Student: What is the target?

Tutor: It is a TIGR03757 family integrating conjugative element protein from Pasteurellaceae, or possibly one domain of it.

Student: The target's sequence is MQAKTSFYIAPLLLFSVVASANPANQLADIKVKVFTSQTYPIQQSHLADVVYHLDSVEKLEESFLPNLSTDPTQAEQQVRQVMKTTEWKQFETKLKIAYQGVIEGWKQGVMKIPAVVFETSNPAYSSVIYGETDVGKAIVLYRDDLLKRGNFQ

The starting design, a minibinder, is DEKKEALKEIAEAIEKILEFLEEEEDEDEEIDVEFAGRRFRLTKGNATLFLFFLSRIYIKLFR

The two are predicted to dock like this:
Amino acid sequence: MQAKTSFYIAPLLLFSVVASANPANQLADIKVKVFTSQTYPIQQSHLADVVYHLDSVEKLEESFLPNLSTDPTQAEQQVRQVMKTTEWKQFETKLKIAYQGVIEGWKQGVMKIPAVVFETSNPAYSSVIYGETDVGKAIVLYRDDLLKRGNFQ
Amino acid sequence: DEKKEALKEIAEAIEKILEFLEEEEDEDEEIDVEFAGRRFRLTKGNATLFLFFLSRIYIKLFR
Repeated sequence: MQAKTSFYIAPLLLFSVVASANPANQLADIKVKVFTSQTYPIQQSHLADVVYHLDSVEKLEESFLPNLSTDPTQAEQQVRQVMKTTEWKQFETKLKIAYQGVIEGWKQGVMKIPAVVFETSNPAYSSVIYGETDVGKAIVLYRDDLLKRGNFQ
Repeated sequence: DEKKEALKEIAEAIEKILEFLEEEEDEDEEIDVEFAGRRFRLTKGNATLFLFFLSRIYIKLFR
């Protein structure tokens, strides 16, 4: 049974666009941000400005602290000892990067994954596409949606 | 709704803890974090463990 991926376009178009507007000029500052997990491999990921893996923190913890105790007092002591090592700064940096996706996802209103967010300086052209794993296809869907709204000028 | 509120609580807790962990001054320093109607007073070690807990709750909201 193939999992059927439905994608949803959540348009933020609150701006009435006259057909004389040039969408390409207004699209020059678009940031393409992908929110995903290992469950949803991303195709054409090079077309995105950033790809966030929201499950990366759990893997980072398991790789760095594989023998973490189930006893809370011992676990805290294990973390404190690791915090004294020279490797801790690298782990802390990686942890911050991993959680940037979670924080950014919340700030952008991401409620599902996979998600491709189109962020612009003009909120009227910002949107999110859910359920699409191919960034190139997501870009086409985004452009088509914007042009369809502008076609009725 | 309940999912949107949960995502907000998790993200706010995470952001606050990450700022605390970036401070390099006093390892005995503690921070207060509110989550799920409770207040937690955390050392840097406990705050790190709390981040791991939050990550497991967070990803479950997308399953």

Where does it sit?

Tutor: Its first and second helices lie against a mostly helical site, running roughly from the target's L54 to I113 and mixing hydrophobic and charged side chains. Nothing here has been made or tested; all structures and outcomes are computed.

Student: Is the A11V variant a stronger or weaker binder than the starting design?

Tutor: Much stronger, by prediction, so it becomes the best design so far. In the first helix, alanine touches only the target's W106, while valine also reaches I103. Its extra methyl groups probably fill space between these hydrophobic side chains. The binder's K4 and L7 also gain contact with W106, although its I14 loses I103 and its R56 loses the target's E58.

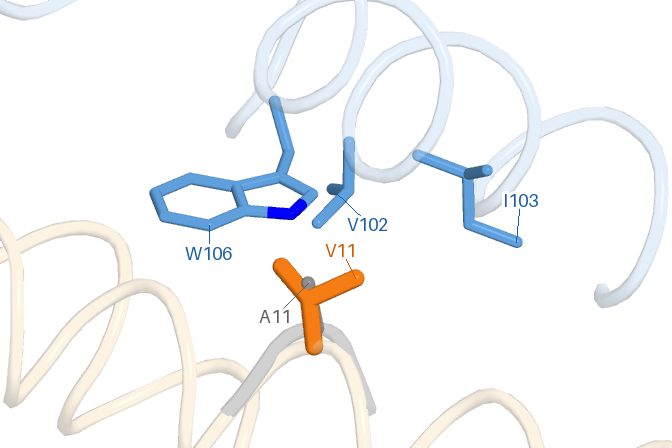
A11V is shown beside the target's V102, I103 and W106, with the old side chain gray, the new one orange and target residues blue. These views use one predicted model apiece and draw its polar contacts as dashes; a bond that most other predictions lack is treated as absent in the text.

Student: With V11 kept, is E15L + L49D + Y58F a favourable change?

Tutor: No, it is predicted to be highly unfavourable, and no reliable bound arrangement emerges. Beforehand, E15 touches the target's I103, Y58 meets L54 and V102, and L49 nestles among L68, A75, E76 and V79. Putting a negative charge into that largely hydrophobic patch, beside a glutamate, makes L49D the likeliest cause, but the substitutions are not separated.

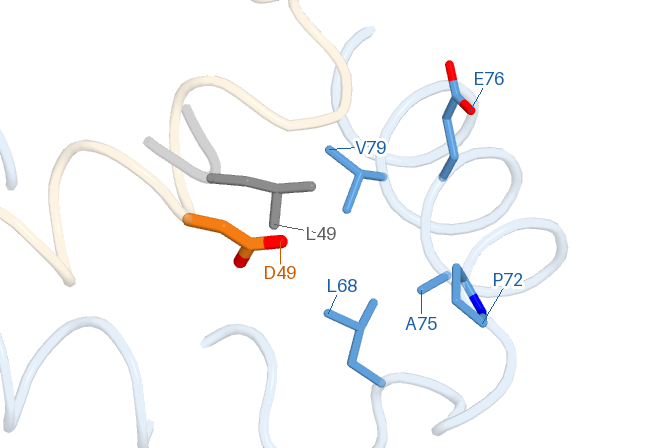
L49D is shown with the target's L68, P72, A75, E76 and V79.

Student: Does K4E enhance binding?

Tutor: No, predicted binding is essentially unaltered, so K4 stays. This first-helix lysine lies against the target's W106 and M111; glutamate keeps only W106. Neither the charge nor that M111 contact seems to matter much.

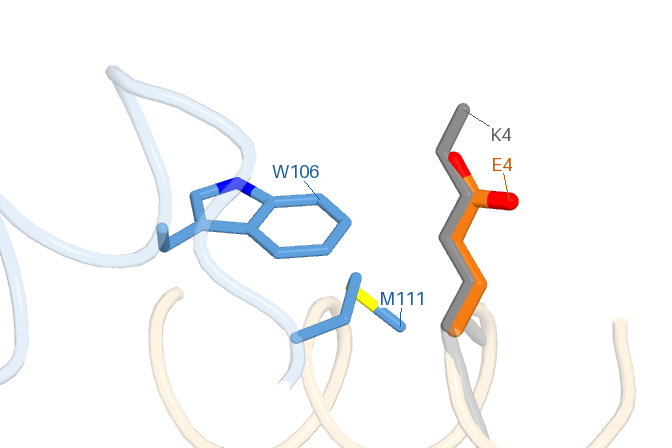
K4E is shown with the target's W106 and M111.

Student: What is the expected outcome of I59F?

Tutor: Probably greatly diminished binding. In the second helix, isoleucine rests on the target's L54 and D55. Phenylalanine keeps both and adds S37, so the contacts do not explain the drop. The ring may be too bulky here.

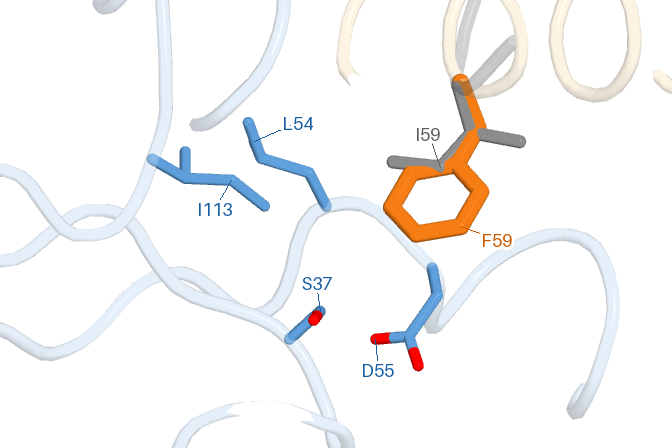
I59F is shown with the target's S37, L54, D55 and I113.

Student: Is V11A + E22N + E27K stronger or weaker than the best design so far?

Tutor: Much weaker, as modelled. Position 11 loses the target's I103, and N22 still touches K96 but without glutamate's salt bridge. In the binder's loop, both position 27 and D28 lose salt bridges to the target's R80, despite new polar contacts elsewhere. Undoing the valuable A11V probably accounts for much of the decline, leaving the cost of the charge changes uncertain.

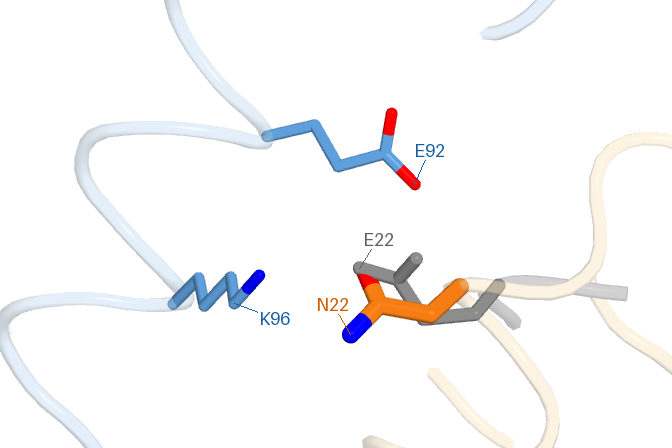
E22N is shown with the target's E92 and K96.

Student: Would E15V + E22N + F52M be favourable?

Tutor: No, the prediction is strongly unfavourable. In the second helix, F52 touches the target's V57, E61, L65, L68 and F91; methionine loses V57 and F91, perhaps for want of a broad ring. V15 retains the target's I103, but V11 loses it. N22 hydrogen-bonds to the target's K96 in place of a salt bridge, and the binder's D28 and R56 lose their salt bridges too. No single substitution can be blamed.

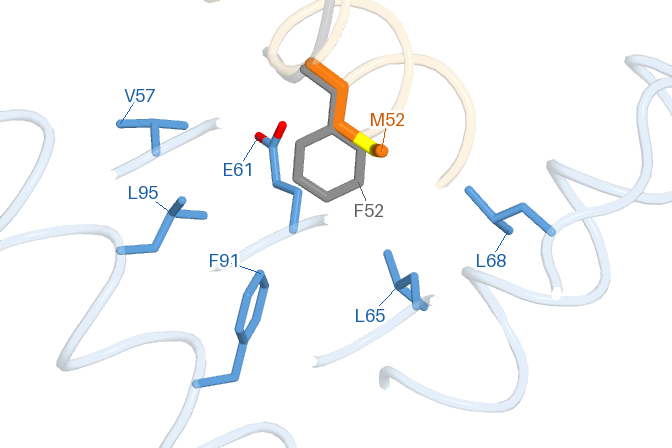
F52M is shown with the target's V57, E61, L65, L68, F91 and L95.

Student: Does N46H enhance binding?

Tutor: No, it reduces predicted binding. Early in the second helix, both asparagine and histidine lie against the target's E76, so the contacts leave the difference unexplained.

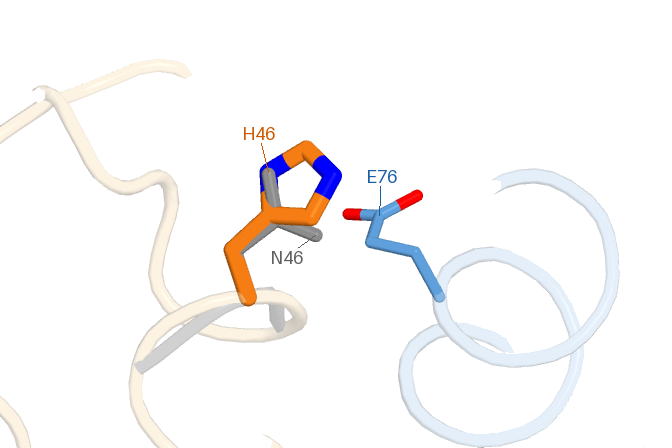
N46H is shown with the target's E76.

Student: What should we expect from E15Y?

Tutor: Probably diminished binding. Glutamate rests against the target's I103, whereas tyrosine only grazes it, and the binder's V11 loses I103 too. The large ring may fit poorly and disturb the neighbouring packing.

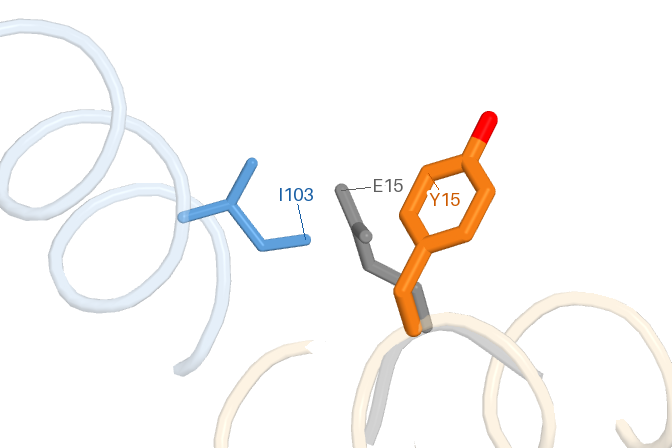
E15Y is shown with the target's I103.

Student: Is the F62I variant stronger or weaker?

Tutor: Stronger in the prediction, making it the best design so far. At the end of the second helix, phenylalanine contacts the target's V110, M111, K112 and I113. Isoleucine keeps M111 and I113, picks up L54, and forms a backbone-to-backbone hydrogen bond with I113. The smaller hydrophobic side chain may let the main chains approach more closely.

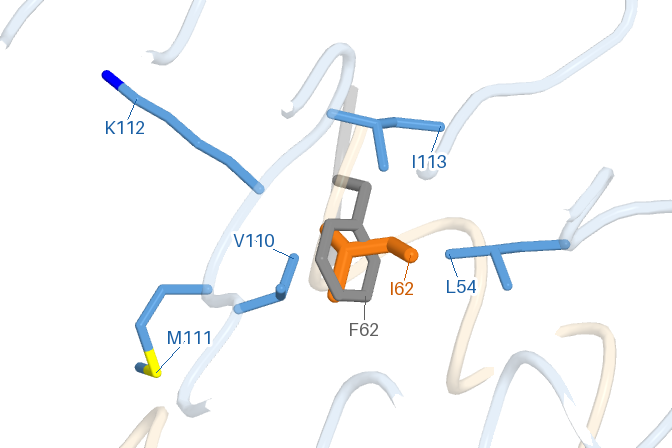
F62I is shown with the target's L54, V110, M111, K112 and I113.

Student: With I62 carried forward, is I14A + E15I + G45A favourable?

Tutor: Yes, it is predicted to be favourable, and all three are kept. A14 still touches the target's Y99, and I15 offers I103 a hydrophobic partner in place of a charged one. G45 only brushes the target's E76, V79 and M83, while alanine settles against V79 and may also steady the second helix. The binder's F52 gains contact with the target's L68 and the S55 backbone hydrogen-bonds to Y99, while L49 loses E76. The credit belongs to the combination.

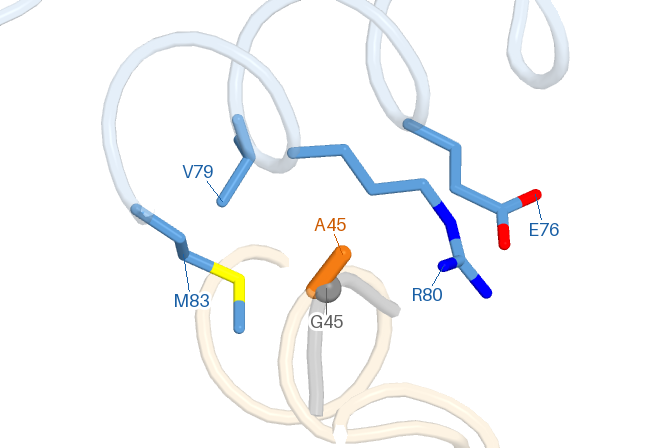
G45A is shown with the target's E76, V79, R80 and M83.

Student: Does T43N enhance binding over that design?

Tutor: No, modelled binding is about the same, and T43 stays. This loop threonine hardly reaches the target's E76 and R80. Asparagine hydrogen-bonds to E76, and the binder's T48 gains the target's F91. An exposed hydrogen bond may add little because water offers similar partners.

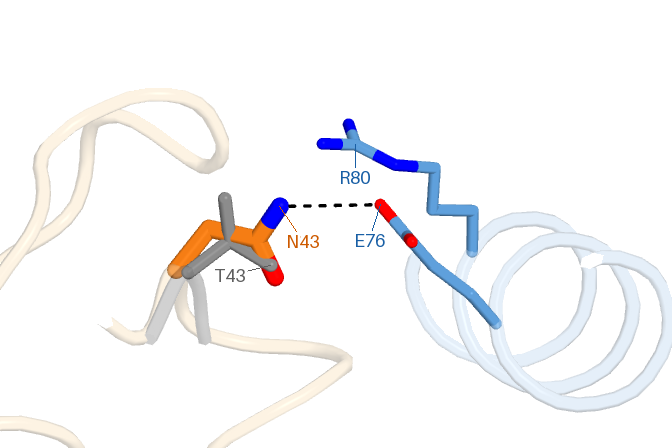
T43N is shown with the target's E76 and R80.

Student: What is the expected outcome of K44R?

Tutor: Probably unchanged binding, so K44 remains. At the start of the second helix, either long, positive side chain lies on the target's M83 and forms a salt bridge with E92. An added bridge from the binder's E25 to the target's K89 brings no evident benefit.

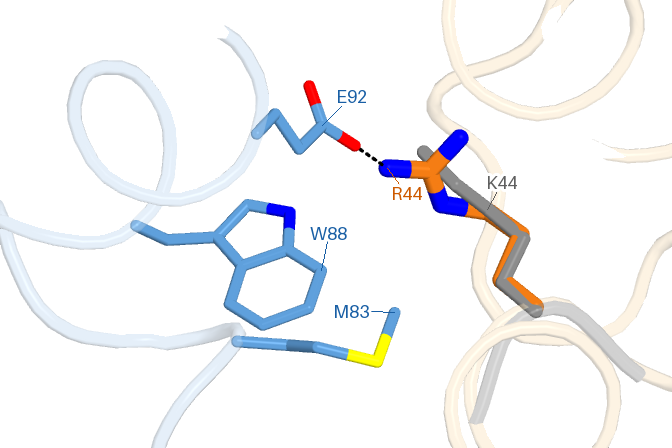
K44R is shown with the target's M83, W88 and E92.

Student: Is L18D stronger or weaker than the best design so far?

Tutor: Weaker, by prediction. This first-helix leucine leans on the target's K96 and Y99, while aspartate makes no lasting contact. Despite the nearby lysine, a short, charged side chain apparently cannot replace hydrophobic packing.

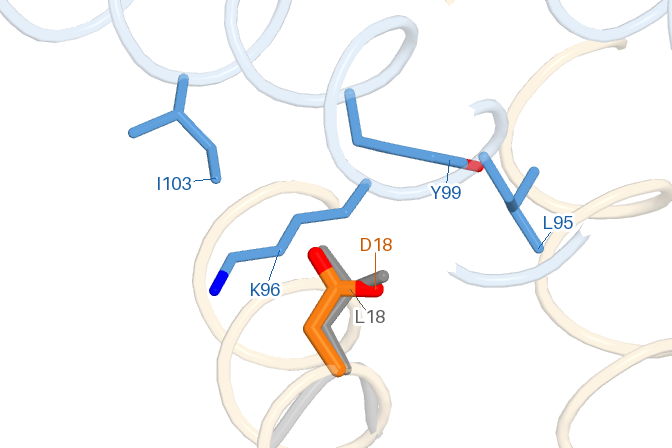
L18D is shown with the target's L95, K96, Y99 and I103.

Student: Is L51M a favourable change?

Tutor: It is computed to be neutral, and L51 stays. Both second-helix residues contact the target's L95 and Y99, with the binder's backbone hydrogen-bonding to Y99. The binder's T48 again gains the target's F91, to no clear effect. Methionine is similar enough in size and hydrophobicity that it seems to do the same job.

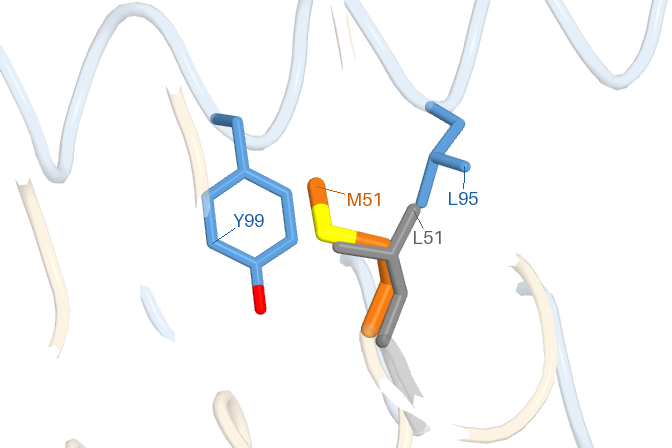
L51M is shown with the target's L95 and Y99.

Student: Does A14V + D28F + F52I enhance binding?

Tutor: No, it lowers predicted binding. V14 keeps the target's Y99, but F28 gives up the salt bridge to R80 and finds no stable partner. I52 retains only the target's E61, losing L65, L68 and F91, though T48 picks up F91. Both variants replacing F52 lose hydrophobic contacts and fare worse, which suggests the ring matters. However, both also lose the bridge from position 28.

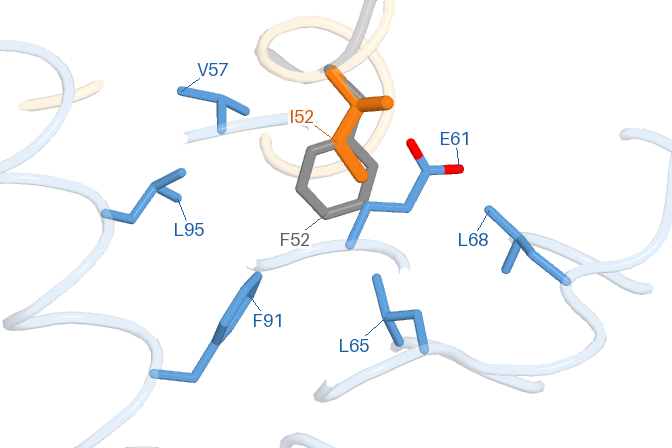
F52I is shown with the target's V57, E61, L65, L68, F91 and L95.

Student: What is expected of K4E on the present design?

Tutor: Probably unchanged binding, as before, so it is not adopted. Lysine and glutamate now both touch just the target's W106, presumably through their carbon chains, which would explain the indifference to charge.

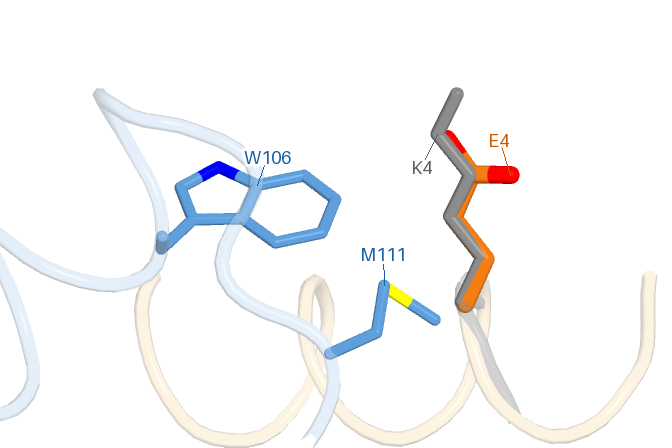
K4E is shown with the target's W106 and M111.

Student: Is K8R stronger or weaker?

Tutor: Neither; it is predicted to be about on par, and K8 stays. Both long, positive side chains reach from the first helix to the target's W106, with no new partner for arginine.

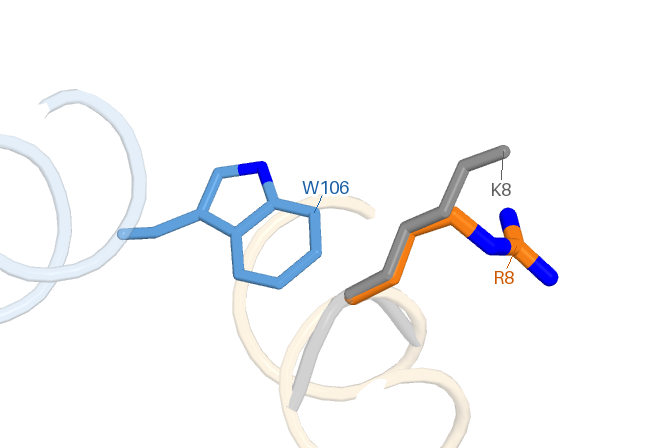
K8R is shown with the target's W106.

Student: Which design is best overall?

Tutor: The one carrying A11V + I14A + E15I + G45A + F62I. It is predicted to bind far better than the start, with a confidently modelled interface.

Its sequence is DEKKEALKEIVEAAIKILEFLEEEEDEDEEIDVEFAGRRFRLTKANATLFLFFLSRIYIKLIR

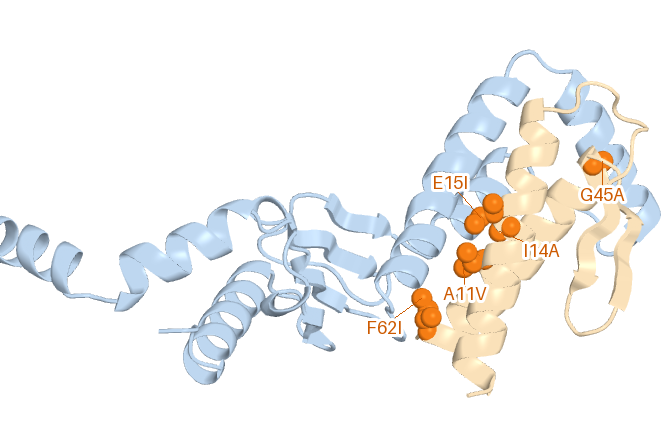
The whole final complex is shown with the target pale blue, the binder pale orange and the side chains that differ from the start as orange spheres.

Student: So what does this target want from a binder?

Tutor: The predictions favour well-fitting hydrophobic side chains on both helices. In the first, that means valine at 11 against the target's I103 and W106, and leucine at 18 against K96 and Y99. In the second, it means isoleucine at 59 and 62 by the target's L54, and leucine or methionine at 51 by L95 and Y99.

With evidence only from combined substitutions, they also favour A14, I15, A45, L49 and F52 on the binder, along with acidic residues at 22, 27 and 28 facing the target's K96 and R80. Binder positions 4, 8, 43 and 44 tolerate the polar or charged alternatives tried.

The predictions argue against tyrosine at 15, histidine at 46, phenylalanine at 59, shrinking V11 to alanine, and aspartate at 18 or, probably, 49. On this surface, a side chain's fit appears to matter more than how many neighbours it touches.